Scientist: The target is a DUF4926 domain-containing protein from Flavobacteriaceae, and the binder is a nanobody.

Target sequence: MFKLYDVVKSKKEISEDIPIDTTGTVVMVYDEFTPIAYEVEFVNNEMETINVVTVEEEDIRSDSSDL

Starting nanobody: QVQLVESGGGLVQPGGSLRLSCAASGSDFSLNVYGWYRQAPGKQRELVAHILLQDYTLYADSVKGRFTISRDNAKNTVYLQMNSLKPEDTAVYYCNERQPPRVRGGYFGGGVIESWGQGTQVTVSS

Computed backbone of the complex, before any changes:
Amino acid sequence: MFKLYDVVKSKKEISEDIPIDTTGTVVMVYDEFTPIAYEVEFVNNEMETINVVTVEEEDIRSDSSDL
Amino acid sequence: QVQLVESGGGLVQPGGSLRLSCAASGSDFSLNVYGWYRQAPGKQRELVAHILLQDYTLYADSVKGRFTISRDNAKNTVYLQMNSLKPEDTAVYYCNERQPPRVRGGYFGGGVIESWGQGTQVTVSS
């Protein structure tokens, strides 16, 4: 389960402009129902917003470093 | 200032249908998420349905298959189509708007901006 403002990566192509491994930030969490849904602000390599997209938990992974 | 105006409530017999509308103004409608909540006398307000970005929808189990949430971005309006109404659906129905924050571009501390309508009464009775 992800929290507000977690940094994540897409685990698949979300849209044409948001391929696999695109960085995003969780900006909303909907945990009142199953499946849990999130709004994620995805950014490009220039750190410019591509879009804010509703995703499910299985669509994203943590971008935390193991270091 | 964000304003949400509900309409379409009323008195209906069991098995009947109603369509609620929520007209939104004061924000960029297509960038927001919307929900319908309801509150029966003596009970806590409960979530009925959400319509999220890209029209992703979520429903309470008690209304699945009977209620449909939708929106019309051209009219800045959210709808709740309620079919096969039951007495237990009797409540004041509230429209809710949440504006997802954007963190890019120096926005640092904003929580979700949330707004509520005034409510519309739905009464299902013989």
């Amino acid at each position: 389960m992800f929290k507000l403002y977690d940094v994540v990566k897409s685990k698949k192509e979300i849209s044409e402009d948001i391929p696999i491994d695109t960085t995003g930030t969780v900006v909303m969490v909907y945990d009142e129902f199953t499946p849990i849904a999130y709004e994620v602000e995805f950014v490009n390599n220039e750190m410019e917003t591509i879009n804010v997209v509703t995703v499910e938990e299985e669509d994203i992974r943590s971008d935390s470093s193991d270091l | 200032q964000v304003q949400l105006v509900e309409s379409g409530g009323g008195l209906v017999q069991p098995g009947g249908s109603l369509r609620l509308s929520c007209a939104a103004s004061g924000s960029d409608f297509s960038l927001n998420v919307y929900g319908w909540y309801r509150q029966a006398p003596g009970k806590q307000r409960e979530l009925v349905a959400h319509i999220l970005l890209q029209d992703y929808t979520l429903y309470a189990d008690s209304v699945k298959g009977r209620f449909t949430i939708s929106r019309d971005n051209a009219k800045n309006t959210v709808y709740l189509q309620m079919n096969s109404l039951k007495p237990e659906d009797t409540a004041v129905y509230y429209c809710n708007e949440r504006q997802p924050p954007r963190v890019r571009g120096g926005y640092f501390g904003g929580g979700v901006i949330e707004s509520w309508g005034q409510g519309t009464q739905v009464t299902v009775s013989s």

With residues numbered sequentially along each chain, not by an antibody scheme, how does this design sit?

Colleague: The structures and effects on binding are all computed predictions, plausible but unmeasured. The binder's CDR2 lies against the target's strands, contacting Tyr30, Glu39 and Glu56 and hydrogen bonding to Val52 and Thr54. CDR3 covers the target's Tyr5, Thr25, Val27, Met28 and Glu41. The binder's Leu47, Leu58 and Ala60 gather around Phe33 in a target loop.

Scientist: The first trial changes Leu52 to Arg in CDR2. The leucine rests against the target's Tyr30 and Thr54. Does this mutation impair binding?

Colleague: Yes, predicted binding is severely impaired, and no reliable pose emerges. A long, charged side chain probably fits poorly where leucine covers an aromatic ring. The starting nanobody remains the working design.

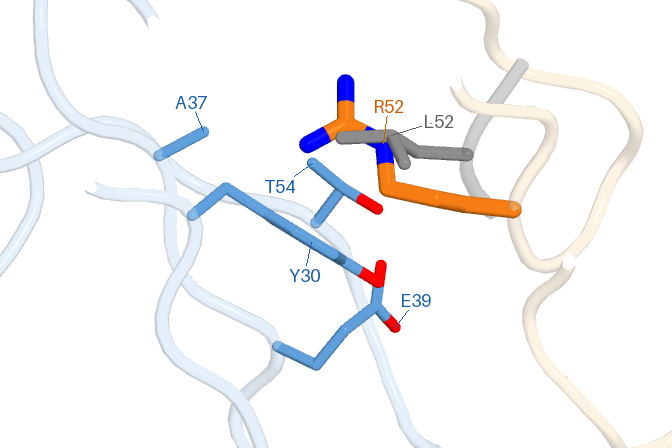
Leu52 to Arg, with the old side chain gray, the new one orange, and target Tyr30, Ala37, Glu39 and Thr54 blue. The close-ups each come from a single predicted structure, whose polar contacts are dashed; the text counts only contacts that most of the models share.

Scientist: Suppose we combine Val33 to Thr in CDR1 with Leu53 to Ile in CDR2. Val33 touches target Met28 and Tyr30, while Leu53 touches target Glu39 and Val52 and bonds through its backbone to Thr54. Is that an upgrade?

Colleague: No, a predicted downgrade, with an uncertain pose. Added polarity at 33 or branching near the backbone at 53 could be responsible, but the trial cannot separate them.

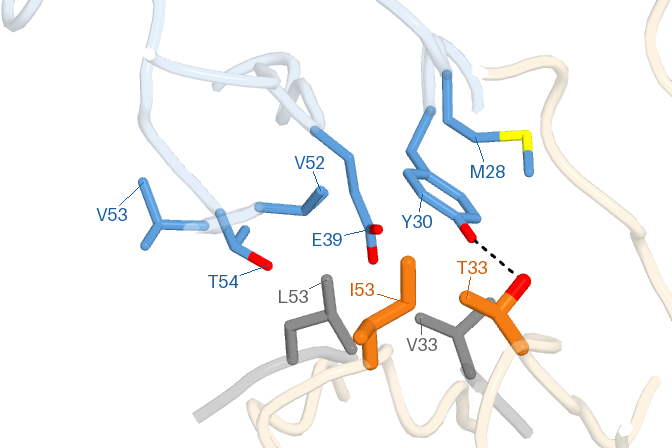
Val33 to Thr and Leu53 to Ile, near target Met28, Tyr30, Glu39, Val52 and Thr54.

Scientist: In CDR3, Val112 leans on the target's Met28. What is the verdict on Val112 to Gly: tighter, looser or the same?

Colleague: About the same, as modelled. Glycine has no steady target contact and binder Val33 loses Met28, while the backbone of binder Leu53 gains a hydrogen bond to target Glu39. The valine at 112 seems dispensable, though the working design keeps it.

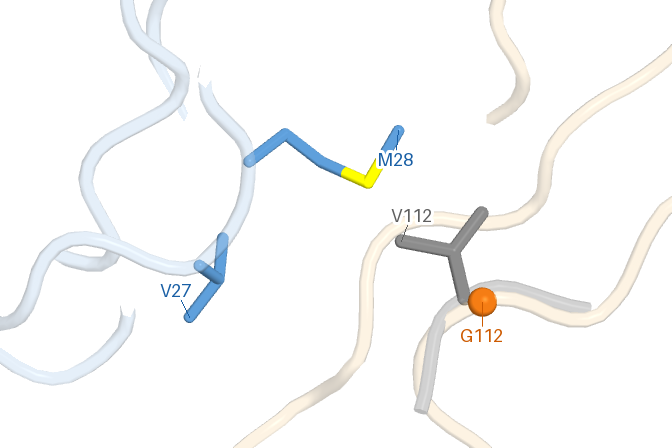
Val112 to Gly, beside target Val27 and Met28.

Scientist: The binder's Tyr59, in CDR2, only grazes target Phe33. Would Tyr59 to Phe bind more weakly than the working design, or more strongly?

Colleague: Probably neither; the predictions are roughly equal. Phenylalanine brushes Phe33 just as lightly, suggesting that the hydroxyl adds little. Tyrosine stays.

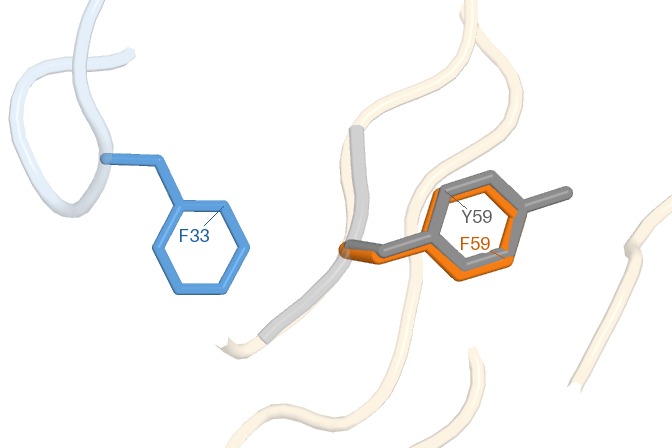
Tyr59 to Phe, with target Phe33.

Scientist: Pro100 in CDR3 sits against target Met28. Does Pro100 to Thr make it bind better?

Colleague: No, it is expected to bind worse, and its placement is unclear. Proline may both restrain the loop and offer methionine a nonpolar surface, jobs that threonine does less well.

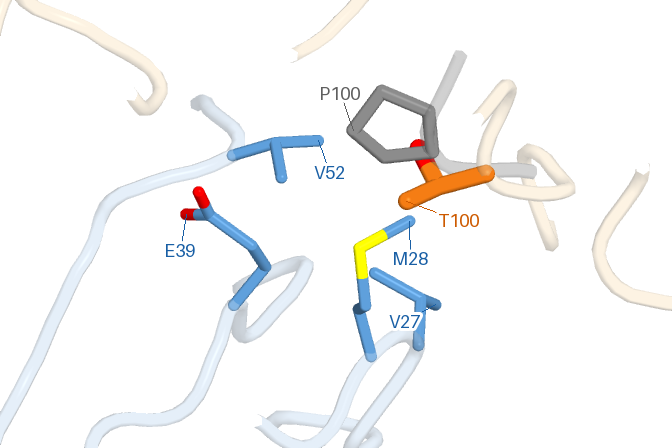
Pro100 to Thr, near target Val27, Met28, Glu39 and Val52.

Scientist: Tyr56 in CDR2 lies across the target's Thr54 and Glu56, hydrogen bonding to the latter. After Tyr56 to Gln, does binding go down?

Colleague: Yes, predicted binding falls sharply, leaving no dependable pose. Glutamine can donate a hydrogen bond, but it presumably cannot replace the broad ring lying over the strand.

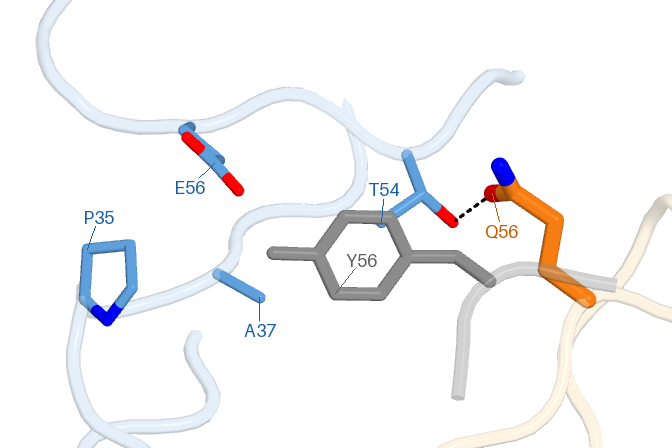
Tyr56 to Gln, with target Pro35, Ala37, Thr54 and Glu56.

Scientist: Phe108 in CDR3 has no consistent contact with the target in the working design. Does Phe108 to Arg impair binding?

Colleague: Yes, modelled binding is impaired, and the pose becomes doubtful. The contacts do not explain this result.

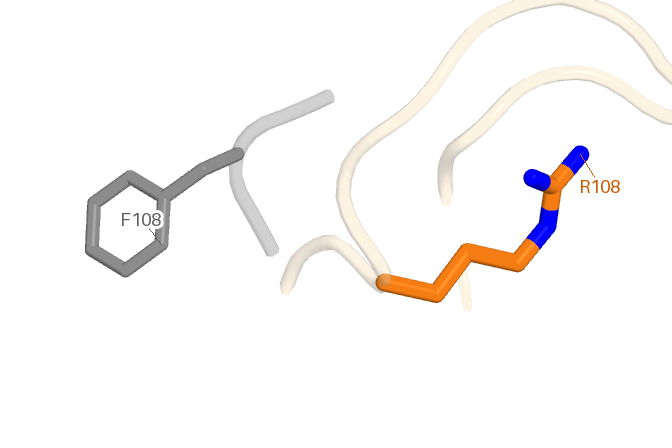
Phe108 to Arg, with the variant laid onto the earlier design's pose and no target residue close enough to draw.

Scientist: Suppose we change the binder's Leu53 to Pro. Leucine meets target Glu39 and Val52, and its backbone bonds to target Thr54. Would that be an upgrade?

Colleague: No, a large predicted downgrade, without a credible pose. Proline lacks an amide hydrogen and restricts backbone angles, so it likely disrupts the way CDR2 pairs with the target strand.

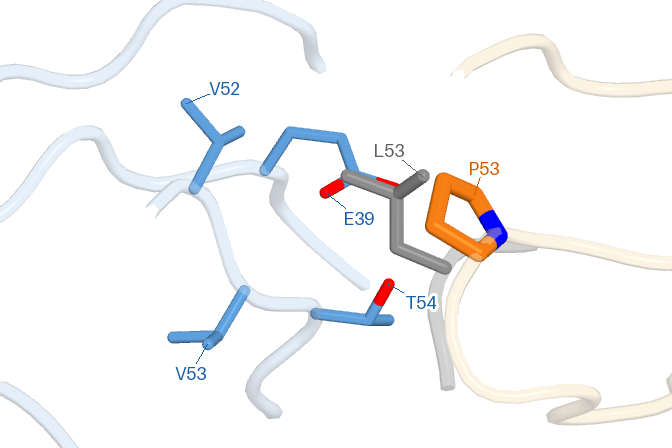
Leu53 to Pro, beside target Glu39, Val52, Val53 and Thr54.

Scientist: Take the binder's Tyr56 to Asn, replacing the ring over target Thr54 and the bond to target Glu56. Tighter, looser or the same?

Colleague: Looser, by prediction, and the complex is poorly defined. Asparagine costs less than glutamine, but both results suggest that a polar amide cannot supply tyrosine's reach and packing surface.

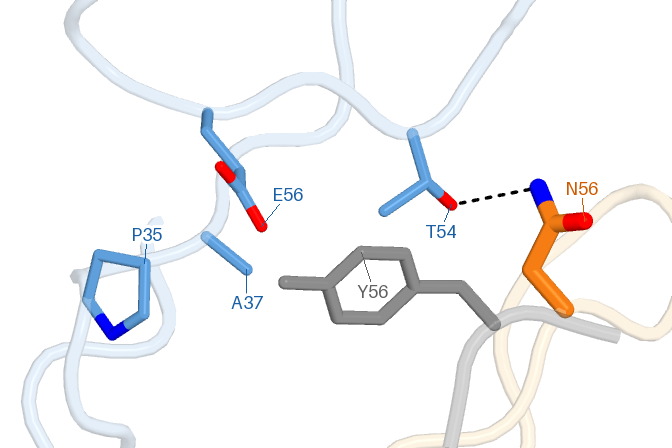
Tyr56 to Asn, near target Pro35, Ala37, Thr54 and Glu56.

Scientist: Back at the binder's contact with target Tyr30 and Thr54, would Leu52 to Tyr make binding weaker or stronger?

Colleague: Much weaker, the prediction says, with no trustworthy pose. An aromatic ring might seem a natural partner for Tyr30, but it is probably too bulky for the space leucine fills.

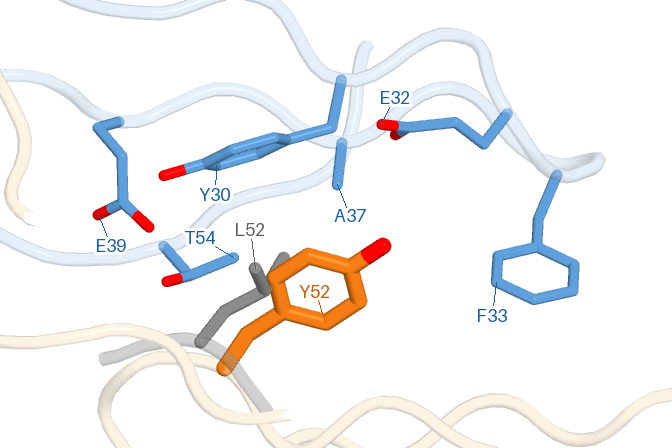
Leu52 to Tyr, among target Tyr30, Glu32, Phe33, Ala37, Glu39 and Thr54.

Scientist: In CDR2, Leu58 presses on target Phe33 and Tyr59 skims it. Does pairing Leu58 to Val with Tyr59 to Thr improve binding?

Colleague: No, computed binding is worse, and the pose is unresolved. Valine may be too short to reach Phe33, or losing the ring at 59 may unsettle the binder. Neither mutation can be blamed alone.

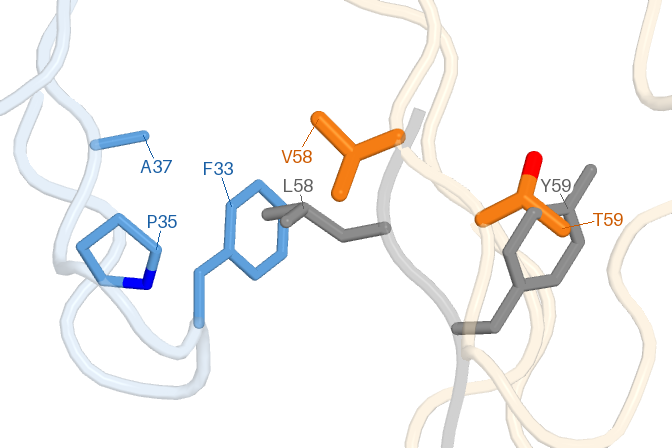
Leu58 to Val and Tyr59 to Thr, with target Phe33, Pro35 and Ala37.

Scientist: Pro101 in CDR3 rests on target Val27. After Pro101 to Tyr, does binding drop?

Colleague: Yes, it is predicted to drop steeply, with no clear placement. A compact, rigid residue probably suits this nonpolar patch, whereas tyrosine could crowd it and loosen the loop.

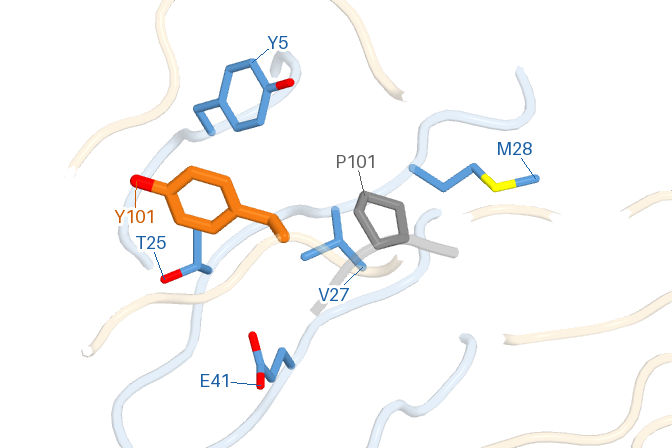
Pro101 to Tyr, near target Tyr5, Thr25, Val27, Met28 and Glu41.

Scientist: Does the binder mutation Leu52 to Met, again where leucine meets target Tyr30 and Thr54, impair binding?

Colleague: Yes, predicted binding is impaired, though less than with arginine or tyrosine, and the pose is unreliable. Being hydrophobic is apparently not enough; leucine's compact, branched shape seems to matter too.

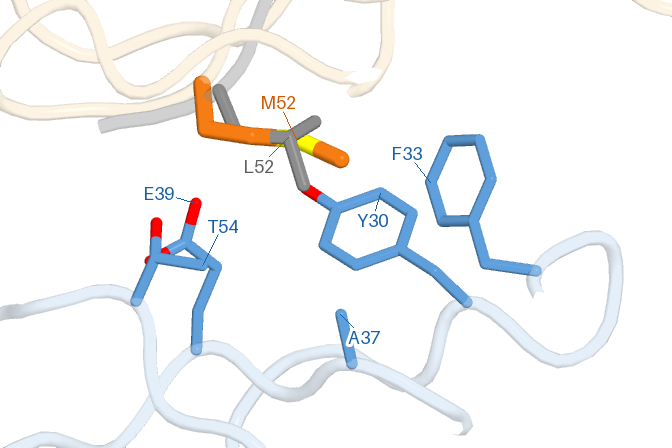
Leu52 to Met, among target Tyr30, Phe33, Ala37, Glu39 and Thr54.

Scientist: Gln54 in CDR2 touches target Val53 and hydrogen bonds to the target backbone at Val52 and Thr54. Suppose we change Gln54 to Met. Is that an upgrade?

Colleague: No, a major downgrade in the prediction, with no convincing pose. Methionine is similar in length but lacks the amide, which suggests that those hydrogen bonds are an important anchor.

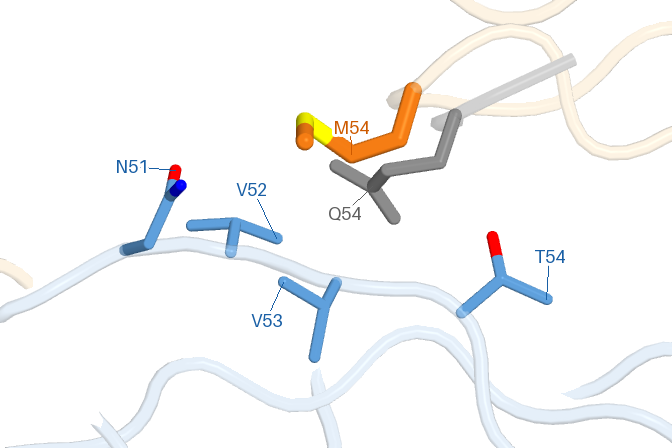
Gln54 to Met, alongside target Asn51, Val52, Val53 and Thr54.

Scientist: Still on the starting nanobody, take Leu58 to Gln with Val103 to Ala. Leu58 contacts target Phe33. Val103, in CDR3, contacts target Tyr5, Thr25 and Val27, and its backbone bonds to target Glu41. Tighter, looser or the same?

Colleague: Much tighter, as predicted, and this becomes the working design. Gln58 keeps the Phe33 contact and adds a hydrogen bond to the backbone of target Pro35. Ala103 sits against target Glu41 and Thr49. Elsewhere, the binder's His50, Pro101 and Phe108 gain contacts with target Phe33, Met28 and Val27, respectively, while binder Val33 loses Met28. The new bond may secure CDR2, and the smaller alanine may make room for Phe108, but the credit cannot be divided.

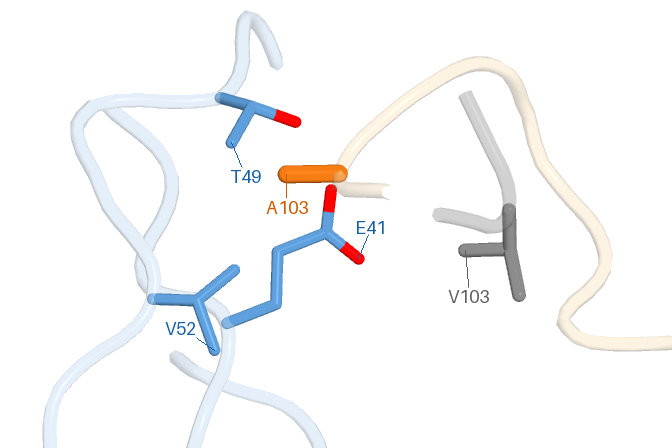
Val103 to Ala, with the old binder laid onto the new pose, near target Glu41, Thr49 and Val52.

Scientist: In this working design, Arg98 in CDR3 only brushes target Glu32. Would Arg98 to Lys make binding weaker or stronger?

Colleague: Stronger, according to the prediction, so the mutation is carried forward. Lys98 settles against target Met28. It retains the positive charge, and its slimmer end may let it fit more easily beside the methionine.

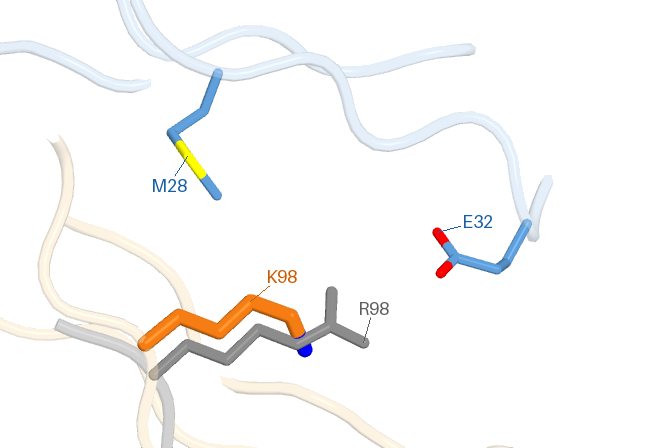
Arg98 to Lys, with target Met28 and Glu32.

Scientist: The binder's Phe108 now lies against target Tyr5 and Val27. Does Phe108 to Tyr make it bind better?

Colleague: Yes, predicted binding goes up, and Tyr108 joins the working design. It keeps those contacts, reaches target Thr25 and Glu41, and hydrogen bonds to Glu41. Binder Arg102 also picks up target Val52. Tyrosine likely suits a site with a nonpolar patch for its ring and a nearby carboxylate for its hydroxyl.

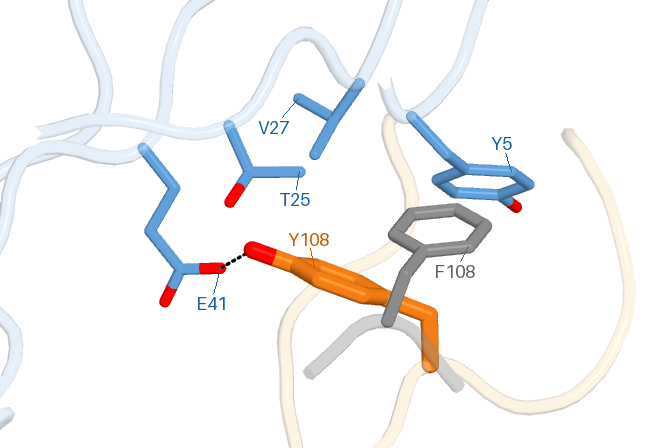
Phe108 to Tyr, among target Tyr5, Thr25, Val27 and Glu41.

Scientist: The binder's Gln58 touches target Phe33 and bonds to the backbone of target Pro35. After Gln58 to Tyr, does binding go down?

Colleague: Yes, modelled binding goes far down, so glutamine stays. Tyrosine still meets Phe33 but loses the Pro35 bond. The binder's Val33 and His50 lose target Tyr30, with Val33 meeting target Met28 instead, and binder Leu47 loses target Glu32. The bulky ring seems to disturb neighbouring packing as well as removing an anchor.

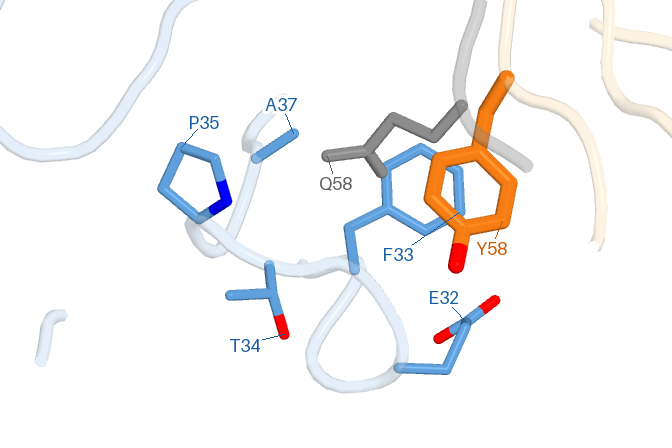
Gln58 to Tyr, beside target Glu32, Phe33, Thr34, Pro35 and Ala37.

Scientist: Consider Tyr59 to Asn with Tyr108 to Leu in the binder. Tyr59 grazes target Phe33, while Tyr108 covers target Tyr5, Thr25 and Val27 and bonds to target Glu41. Does the pair impair binding?

Colleague: Yes, binding is expected to suffer, and neither mutation is kept. Asn59 still just skims Phe33, but Leu108 has no stable target contact. Binder Arg104 gains contacts with target Met47 and Glu48, including a hydrogen bond to the Met47 backbone. Losing the ring and hydroxyl at 108 is a plausible cause, though Asn59 may contribute.

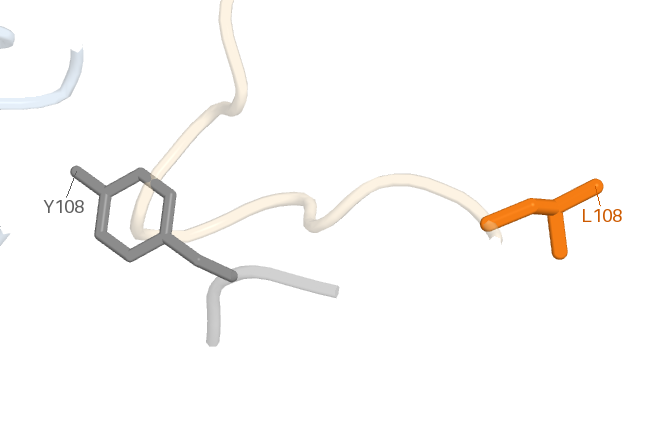
Tyr108 to Leu, with the old binder laid onto the new pose and no target residue near enough to draw.

Scientist: Which design comes out best overall?

Colleague: The one combining Leu58 to Gln, Arg98 to Lys, Val103 to Ala and Phe108 to Tyr. It is predicted to bind far better than the starting nanobody, with a confidently modelled interface.

Final sequence: QVQLVESGGGLVQPGGSLRLSCAASGSDFSLNVYGWYRQAPGKQRELVAHILLQDYTQYADSVKGRFTISRDNAKNTVYLQMNSLKPEDTAVYYCNEKQPPRARGGYYGGGVIESWGQGTQVTVSS

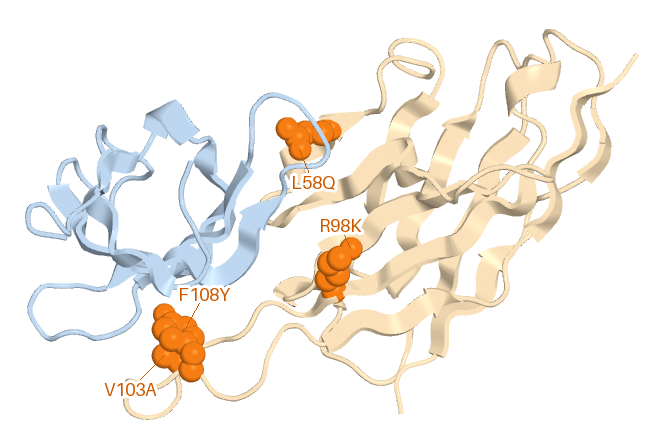
The whole final complex, with the target pale blue, the binder pale orange, and side chains that differ from the start as orange spheres.

Scientist: What does this target want from a binder?

Colleague: In CDR2, the predictions favor close fit and hydrogen bonds to the target backbone. That means leucine at 52 against target Tyr30, a backbone at 53 that can bond to target Glu39 and Thr54, and glutamine at 54 to engage the strand at target Val52 and Thr54. They also favor tyrosine at 56 to reach target Glu56, and glutamine at 58 to span target Phe33 and Pro35.

In CDR3, they favor lysine at 98 and prolines at 100 and 101 over target Val27 and Met28. Alanine at 103 is favored together with Gln58, and in that setting tyrosine at 108 covers target Tyr5 and Val27 while bonding to Glu41. The binder's Val112 side chain and Tyr59 hydroxyl seem to matter little.

In the binder, the predictions argue against longer, bulkier or charged residues at 52, proline at 53, and a large ring at 58. They also disfavor giving up the amide at 54, the aromatic rings at 56 and 108, or either CDR3 proline.